Interviewer: How does an antibody grip an exposed beta sheet, where hydrophobic patches lie among polar side chains and charged loops? That is the problem on the iron-sulfur cluster assembly protein CyaY.

The target sequence is: MSLTEARFHELIDDLQQNVEDVFEDSDLDVDLENSAGVLSVRFENGSQLILSRQEPLRQLWLAARSGGFHFDYDEAGGRWICDASGDSLGELLARVTLEQIGEELEFPEL

The starting antibody Fv is: VH: QVTLVESGGGVVQPGRSLRLSCAFSGFSLSTSAVGVGWIRQAPGKGLEWVAHIYWDDDKYYNPALKSRFTISRDNSKNTLYLQMNSLRAEDTAVYFCARIYWSNDFLFDYWGQGTTVTVSS VL: DIQMTQSPSFLSASVGDRVSITCKASQDIKRYVAWYQQKPGKAPKLLIYYASYLQSGVPDRFSGSGSGTDFTLTISSLQPEDFATYYCQQYYSYPWTFGQGTKLEIK

A model of the two together, with the target as the first chain:
């Protein structure tokens, strides 16, 4: 089941806002930038996370230290699911944040 | 503006060692979501992935080569290395250095022109 | 290891033709395929990634399609500068592997 264009952008806007809120509510000193629909999270150690939208495939893409991850929205579960591993976006964000800066953060169902 | 230049190739006898260098500019391995790697091409053959390394020193090797080849880098010189030990005739190839970058899904977006390694008795 | 099998190995066509090159993976690799162009004596050039995304600076006459095990690179109107060897590459799992190449010659 494919998303409409409008629904897709609404879902991406919501997930990007949730991710921004998690980092803003943390004690971490991060630089958040959302420009042209791309969210960049830059950590003090110079590493970053990049969340971009890939509209033709209705996907969210996450670029992290160790690679790129591609997510489809699971309407039934209300979450973004990695096409290769089956991990949710929230699980993967928590994992890559721990890997990149050694901090444990909790993400909502994403 | 991104450039990669390989050096260190040459003619060597089987069983010997050789170290290749790749000097790069226009980017730095101190930036996350960047890597550099080696791809080789035997005469008249296709491309073969050798190894790559990311900004945080995380390394990946072709398992057929891992016992003899070591990838490393020197960030202060913007230089990537490939140490090749116990060389064999089948290692004869052009060795390319290439950049991995996040915006094109961590694929090799800029390549050097290669350095030639010939292993013959 | 995942094997990538290209066909045809050799292709001869005229300027203006539509040509297609196929690549078959030995197992499901989702959309994790890239295409490279290599001209004689030069390094490869990235054309397509994630099966269908065009690399910056690549002409839009190039396109990619497919998922799973079967992938296609298409040149919609062949130009003289497209004379080259084309390689597919999977990056679904290590080791990353390339197809054996397709040599495209212009009549």
């Amino acid at each position: 089941m494919s998303l409409t264009e409008a629904r897709f952008h609404e879902l991406i806007d919501d997930l990007q806002q949730n991710v921004e809120d998690v980092f803003e509510d943390s004690d971490l000193d991060v630089d958040l930038e959302n420009s042209a629909g791309v969210l960049s999270v830059r950590f003090e150690n110079g590493s970053q996370l990049i969340l971009s939208r890939q509209e033709p495939l209705r996907q969210l893409w996450l670029a992290a230290r160790s690679g790129g991850f591609h997510f489809d929205y699971d309407e039934a579960g209300g979450r973004w699911i990695c096409d290769a591993s089956g991990d949710s976006l929230g699980e993967l964000l928590a994992r890559v944040t721990l890997e990149q800066i050694g901090e444990e953060l909790e993400f909502p169902e994403l | 503006q991104v450039t990669l230049v390989e050096s260190g190739g040459g003619v060597v006898q089987p069983g010997r060692s050789l170290r290749l260098s790749c000097a790069f500019s226009g980017f730095s391995l101190s930036t996350s979501a960047v890597g550099v790697g080696w791809i080789r091409q035997a005469p008249g053959k296709g491309l073969e992935w050798v190894a790559h390394i990311y900004w945080d020193d995380d390394k990946y090797y072709n398992p057929a080569l891992k016992s003899r080849f070591t990838i490393s880098r020197d960030n202060s010189k913007n230089t990537l290395y490939l140490q090749m030990n116990s060389l064999r005739a089948e290692d004869t190839a052009v060795y390319f250095c290439a950049r991995i970058y996040w915006s094109n899904d961590f694929l090799f977006d800029y390549w050097g022109q290669g350095t030639t390694v010939t292993v013959s008795s | 290891d995942i094997q990538m099998t290209q066909s045809p190995s050799f292709l001869s066509a005229s300027v203006g033709d539509r040509v297609s090159i196929t690549c078959k993976a030995s197992q499901d690799i989702k959309r994790y395929v890239a295409w490279y162009q290599q001209k004689p004596g030069k390094a490869p050039k990235l054309l397509i990634y994630y099966a269908s995304y065009l690399q910056s600076g690549v002409p839009d006459r190039f396109s990619g399609s497919g998922s799973g095990t079967d992938f296609t690179l298409t040149i919609s109107s062949l130009q003289p500068e497209d004379f080259a060897t084309y390689y597919c590459q999977q990056y679904y799992s290590y080791p990353w592997t390339f197809g054996q190449g397709t040599k495209l010659e212009i009549k």

Designer: It needs to cover those patches while giving nearby polar groups partners. Every structure and effect on binding here is a presumably reasonable guess from structure prediction, not a measurement. Binder residues carry VH or VL, and all others belong to CyaY. Numbering is sequential along each chain, not by an antibody scheme. The parent is the best design so far.

Interviewer: The first mutant changes VH aspartate 56 to glutamate, VL tyrosine 53 to tryptophan and VL tyrosine 94 to threonine. What happens?

Designer: VH Asp56 forms a salt bridge with Arg65, VL Tyr53 rests against Gln54, Leu57 and Trp61, and VL Tyr94 has no lasting contact. The mutant ranks far lower and cannot be placed reliably on CyaY. The bulkier tryptophan may crowd its patch, but no edit is isolated.

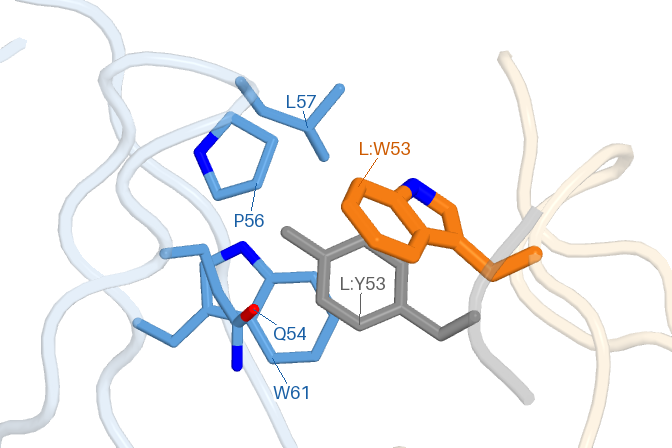
VL tyrosine 53 to tryptophan, with the old side chain gray, the new one orange, and target residues Gln54, Pro56, Leu57 and Trp61 blue. In every panel, a dashed line is a polar contact in that particular model; some don't hold up in repeat predictions, and the text doesn't count them.

Interviewer: What about VH tyrosine 54 to histidine with VL arginine 31 to isoleucine?

Designer: VH Tyr54 grazes Arg65, while VL Arg31 leans on Leu57. This pair ranks far lower than the parent. Its binding position is uncertain, so the contacts cannot tell us which edit is responsible.

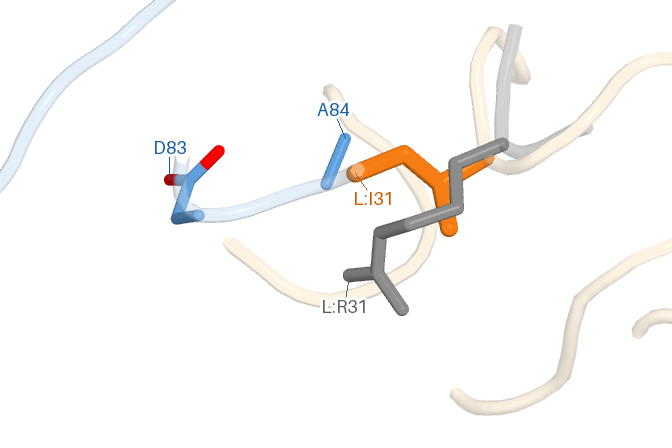
VL arginine 31 to isoleucine near Asp83 and Ala84, with the old binder overlaid on the new pose.

Interviewer: And VH aspartate 56 to glutamate with VH tyrosine 101 to threonine?

Designer: The aspartate pairs with Arg65, and the tyrosine has no regular target partner. The result ranks far higher and becomes the parent. Neither new side chain holds onto CyaY. Instead, VH Asp58 takes over the salt bridge, and VH Ser32 also meets Arg65. The loops may settle better around that arginine, though neither edit can take sole credit.

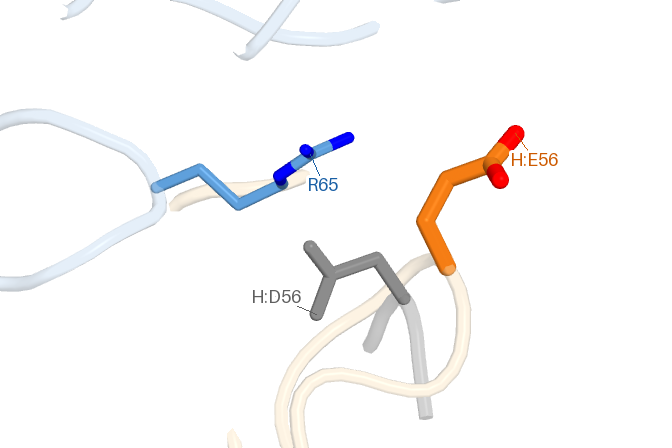
VH aspartate 56 to glutamate, shown with Arg65.

Interviewer: How does VH serine 32 to lysine fare?

Designer: The serine sits against Ser47 and Arg65 and hydrogen-bonds to the Gln48 backbone. Lysine ranks far lower. It makes a salt bridge with Glu33, hydrogen-bonds to Ser40 and touches Gln48, but VH Trp102 loses Ala63 and VL Arg31 loses Leu57. Accommodating the long side chain probably shifts the binder, costing more than the new bonds return.

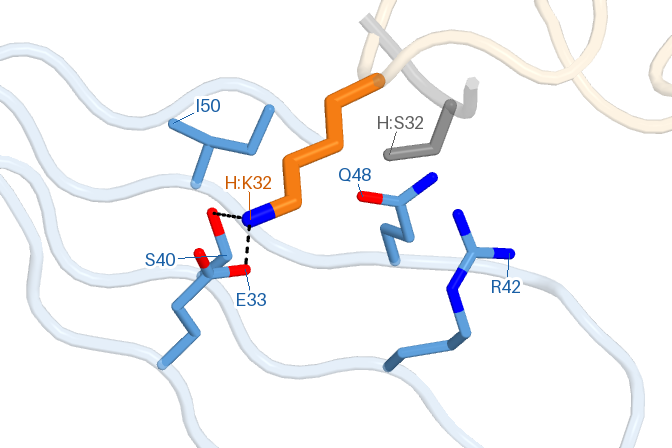
VH serine 32 to lysine among Glu33, Ser40, Arg42, Gln48 and Ile50, with the old binder overlaid on the new pose.

Interviewer: Take VH aspartate 57 to glycine, VH serine 103 to glutamine and VL tyrosine 94 to threonine.

Designer: None of the original residues engages CyaY consistently. The ranking is about unchanged, so the parent stays. The replacements also find no lasting partners. VH Ser32 trades its backbone bond for another hydrogen bond to Gln48, and VH Trp55 gains Ala64, apparently without net benefit.

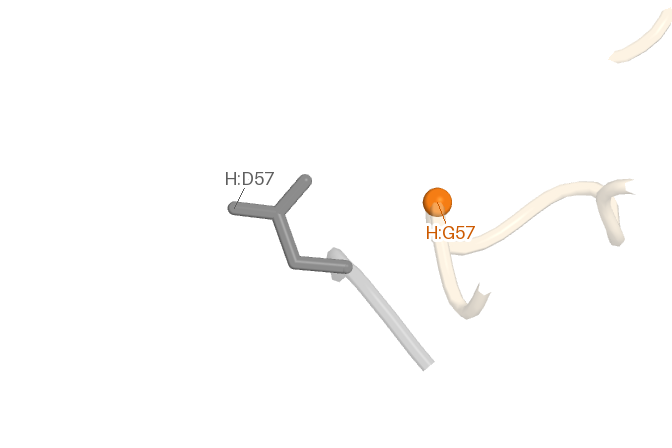
VH aspartate 57 to glycine, with no target residue close enough to draw.

Interviewer: Suppose VH tryptophan 55 to tyrosine accompanies VH serine 103 to glutamine and VL tyrosine 94 to threonine?

Designer: Of these, only the tryptophan has a regular partner, Arg65. This mutant ranks about level with the parent and is set aside. VH Tyr55 merely brushes Asn45 and Gly46, packing around Arg65 thins, and VL Lys30 reaches Ala84. Gains and losses may cancel.

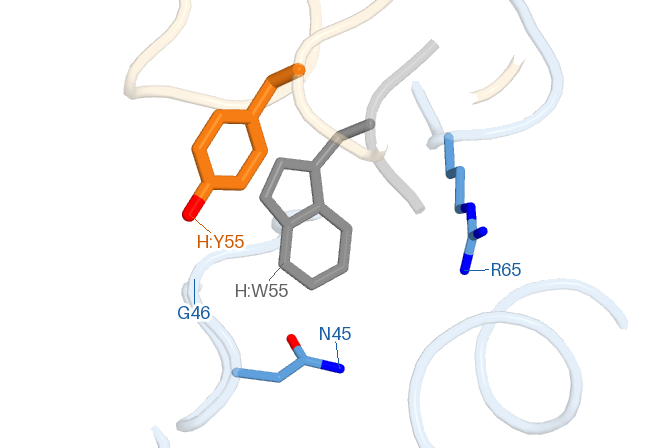
VH tryptophan 55 to tyrosine, shown with Asn45, Gly46 and Arg65.

Interviewer: What does VH phenylalanine 106 to tyrosine do?

Designer: The phenylalanine lies over Ala63, Gly67 and Gly68. Tyrosine ranks lower. It keeps those contacts and adds a hydrogen bond to the Ala64 backbone, while VH Glu56 pairs with Arg65. Alanine and glycine let a ring approach closely, so fitting a hydroxyl there and stripping away its water may cost more than the bond supplies.

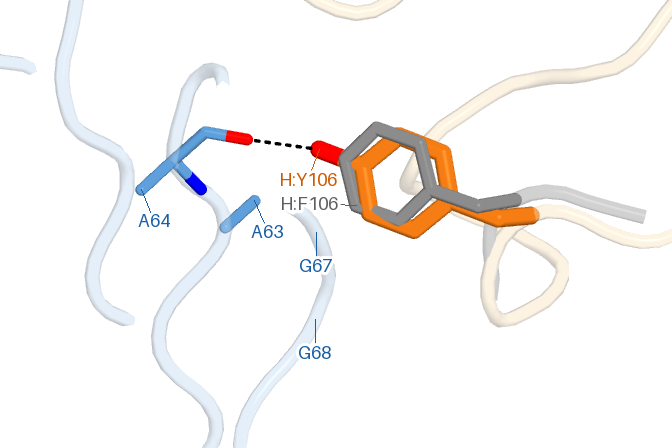
VH phenylalanine 106 to tyrosine beside Ala63, Ala64, Gly67 and Gly68.

Interviewer: And VH serine 103 to glutamine alone?

Designer: The serine has no persistent contact with CyaY. This mutant ranks higher and is the new parent. Glutamine has none either, but VH Ser32 now nestles against Gln48 while leaving Arg65, and VH Trp55 gains Ser47 and Ala64. The benefit seems indirect, perhaps through loop shape, and the accompanying edits may have masked it earlier.

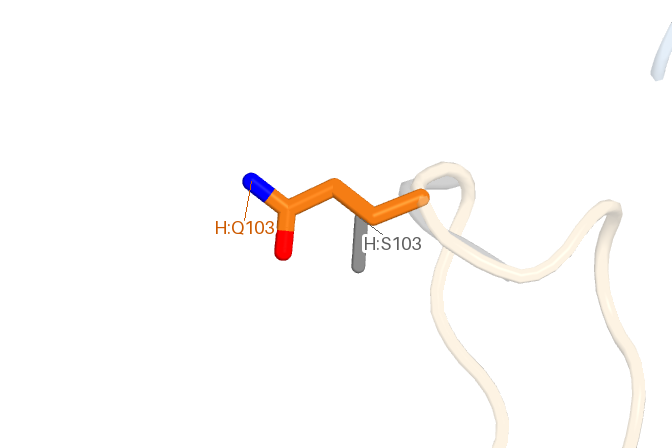
VH serine 103 to glutamine, with no target residue near enough to show.

Interviewer: How about VL tyrosine 49 to threonine?

Designer: That framework tyrosine presses against Trp61. Replacing it ranks far lower. Threonine loses the contact, presumably being too short, and across the interface VH Trp55 moves onto Ile50 and Ala63. The ring may both cover Trp61 and help orient the antibody.

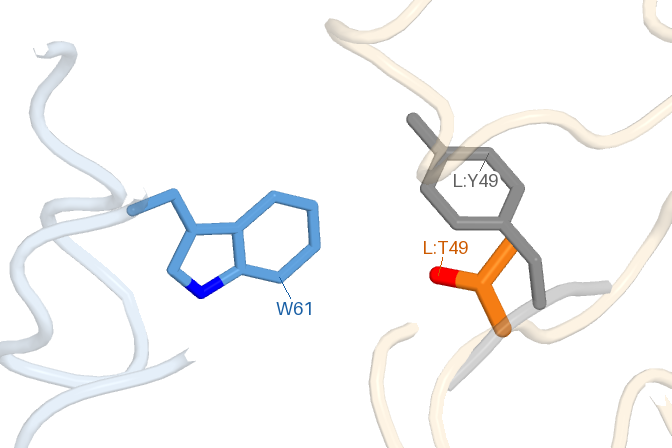
VL tyrosine 49 to threonine, shown with Trp61.

Interviewer: Consider VH alanine 33 to valine, VH threonine 101 to glutamate and VL tyrosine 94 to threonine.

Designer: All three lack stable target contacts in the parent. The combination ranks higher, and all three edits carry forward. Only VH Val33 gains direct partners, Ile50 and Ala63, while VH Trp55 shifts to Asn45 and Gly46. Valine's extra methyl groups plausibly fill space over the hydrophobic sheet, but its contribution is not separated from the others.

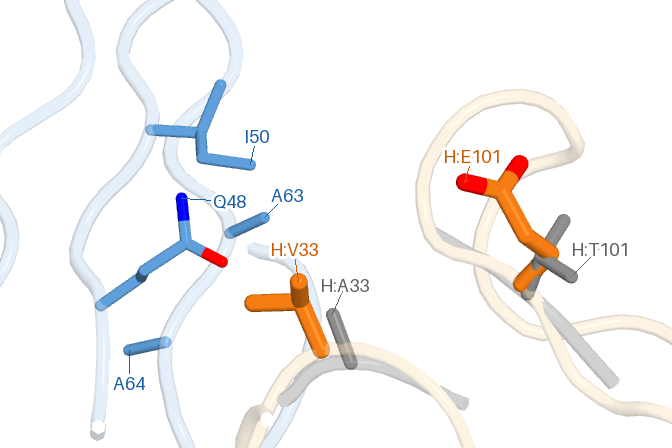
VH alanine 33 to valine and VH threonine 101 to glutamate, shown with Gln48, Ile50, Ala63 and Ala64.

Interviewer: What comes of VH tryptophan 55 to tyrosine with VL tyrosine 53 to phenylalanine?

Designer: VH Trp55 touches Asn45 and Gly46, and VL Tyr53 now covers Gln54, Pro56, Leu57 and Trp61. The mutant ranks about the same, leaving the parent in place. VH Tyr55 hydrogen-bonds to the Asn45 backbone. VL Phe53 keeps the tyrosine's neighbours, suggesting that the hydroxyl there is dispensable.

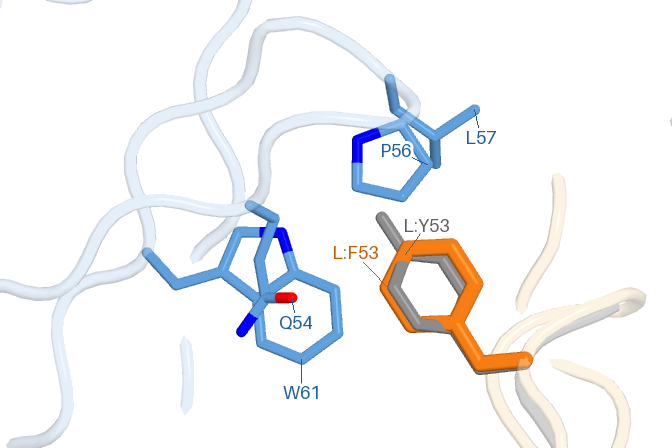
VL tyrosine 53 to phenylalanine beside Gln54, Pro56, Leu57 and Trp61.

Interviewer: And VL arginine 31 to isoleucine by itself?

Designer: The arginine rests on Leu57. Isoleucine ranks far lower, with no dependable placement on CyaY. This edit could therefore account for the earlier drop alongside VH His54. Isoleucine might seem a natural partner for leucine, but arginine's reach, or its charge near Asp83, may matter. The Leu57 contact alone does not explain so large a loss.

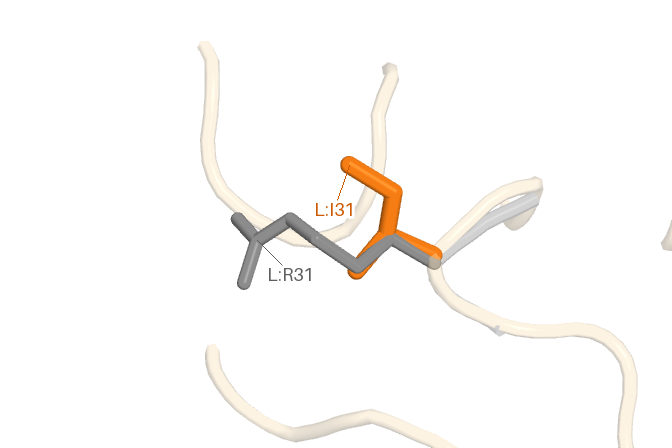
VL arginine 31 to isoleucine, with the old binder overlaid on the new pose and no target residue close enough to draw.

Interviewer: What about VH threonine 31 to asparagine, VH aspartate 58 to glutamate and VL tyrosine 53 to threonine?

Designer: VH Thr31 skims Arg42, Gly46 and Gln48, VH Asp58 pairs with Arg65, and VL Tyr53 covers the patch around Leu57. The ranking is roughly even, and the parent is retained. VH Asn31 hydrogen-bonds to Gln48 and VH Glu58 preserves the salt bridge. VL Thr53 hardly reaches Leu57, which VL Arg31 also releases. Either that packing is dispensable or the VH gains compensate.

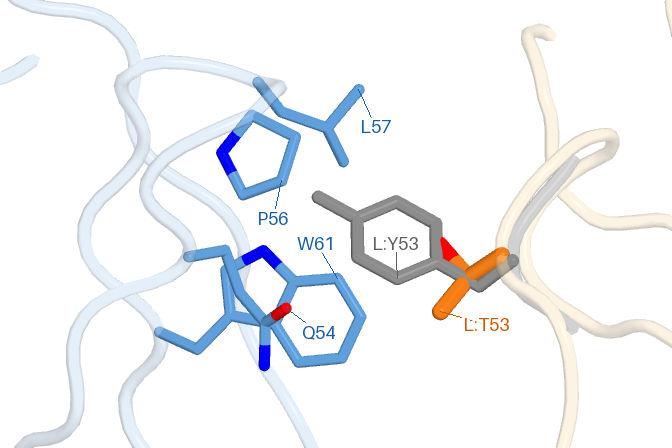
VL tyrosine 53 to threonine, shown with Gln54, Pro56, Leu57 and Trp61.

Interviewer: How do VH glutamate 101 to threonine and VH glutamine 103 to serine fare together?

Designer: Neither parent residue keeps hold of CyaY. Restoring the earlier side chains ranks lower, so the parent stands. They make no lasting contacts either, but VH Trp55 trades Gly46 for Arg65 and VL Tyr53 loses Pro56. This fits an indirect benefit from VH Gln103, while leaving the role of VH Glu101 unresolved.

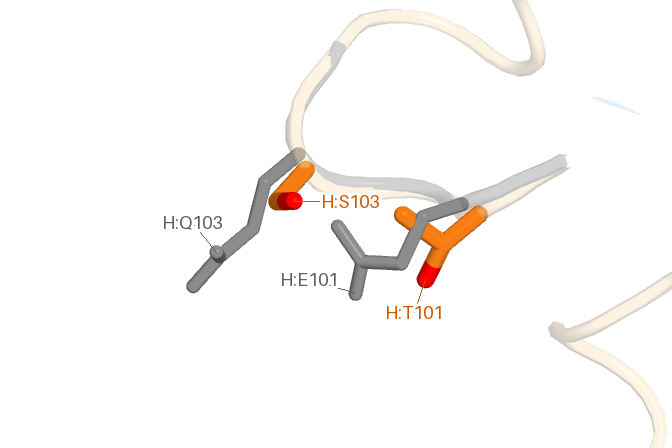
VH glutamate 101 to threonine and VH glutamine 103 to serine, with no target residue near enough to show.

Interviewer: Which design is best overall?

Designer: The one carrying VH Val33, VH Glu56, VH Glu101, VH Gln103 and VL Thr94. It ranks far higher than the start, with a confidently predicted interface.

Its sequence is: VH: QVTLVESGGGVVQPGRSLRLSCAFSGFSLSTSVVGVGWIRQAPGKGLEWVAHIYWEDDKYYNPALKSRFTISRDNSKNTLYLQMNSLRAEDTAVYFCARIEWQNDFLFDYWGQGTTVTVSS VL: DIQMTQSPSFLSASVGDRVSITCKASQDIKRYVAWYQQKPGKAPKLLIYYASYLQSGVPDRFSGSGSGTDFTLTISSLQPEDFATYYCQQYYSTPWTFGQGTKLEIK

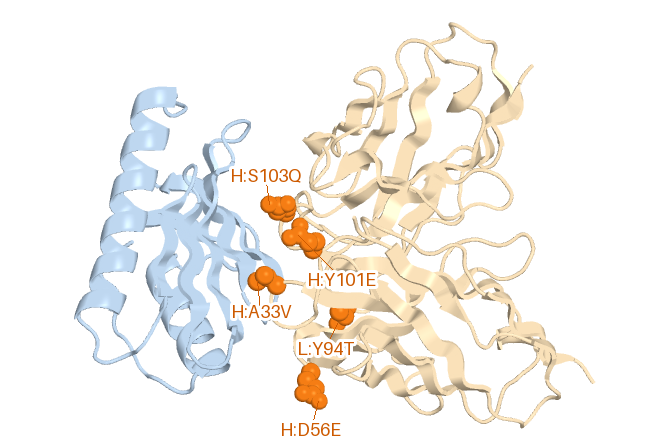
The whole final complex, with the target pale blue, the binder pale orange and side chains that differ from the start as orange spheres.

Interviewer: So what does this target want from a binder?

Designer: The predictions favor hydrophobic cover on the sheet, with VH Val33 and VH Trp102 over Ile50 and Ala63, VH Phe106 against Gly67 and Gly68, and VL Tyr49 on Trp61. Hydrogen bonds from VH Asp105, VL Tyr32 and VL Tyr50 serve the polar patch of Gln59, His70 and Asp83, although those binder positions, like VH Trp102, go untested.

They also favor an acidic side chain at VH 58 for Arg65, a small serine at VH 32, arginine at VL 31 and, away from direct contact, glutamine at VH 103. VH 55 and VL 53 appear to tolerate smaller side chains, at least in combination with other edits.

They disfavor lysine at VH 32, a hydroxyl on the VH 106 ring, isoleucine at VL 31 and removing the ring at VL 49, while tryptophan at VL 53 remains suspect. On this surface, a new polar bond seems a poor trade for disturbing the existing fit.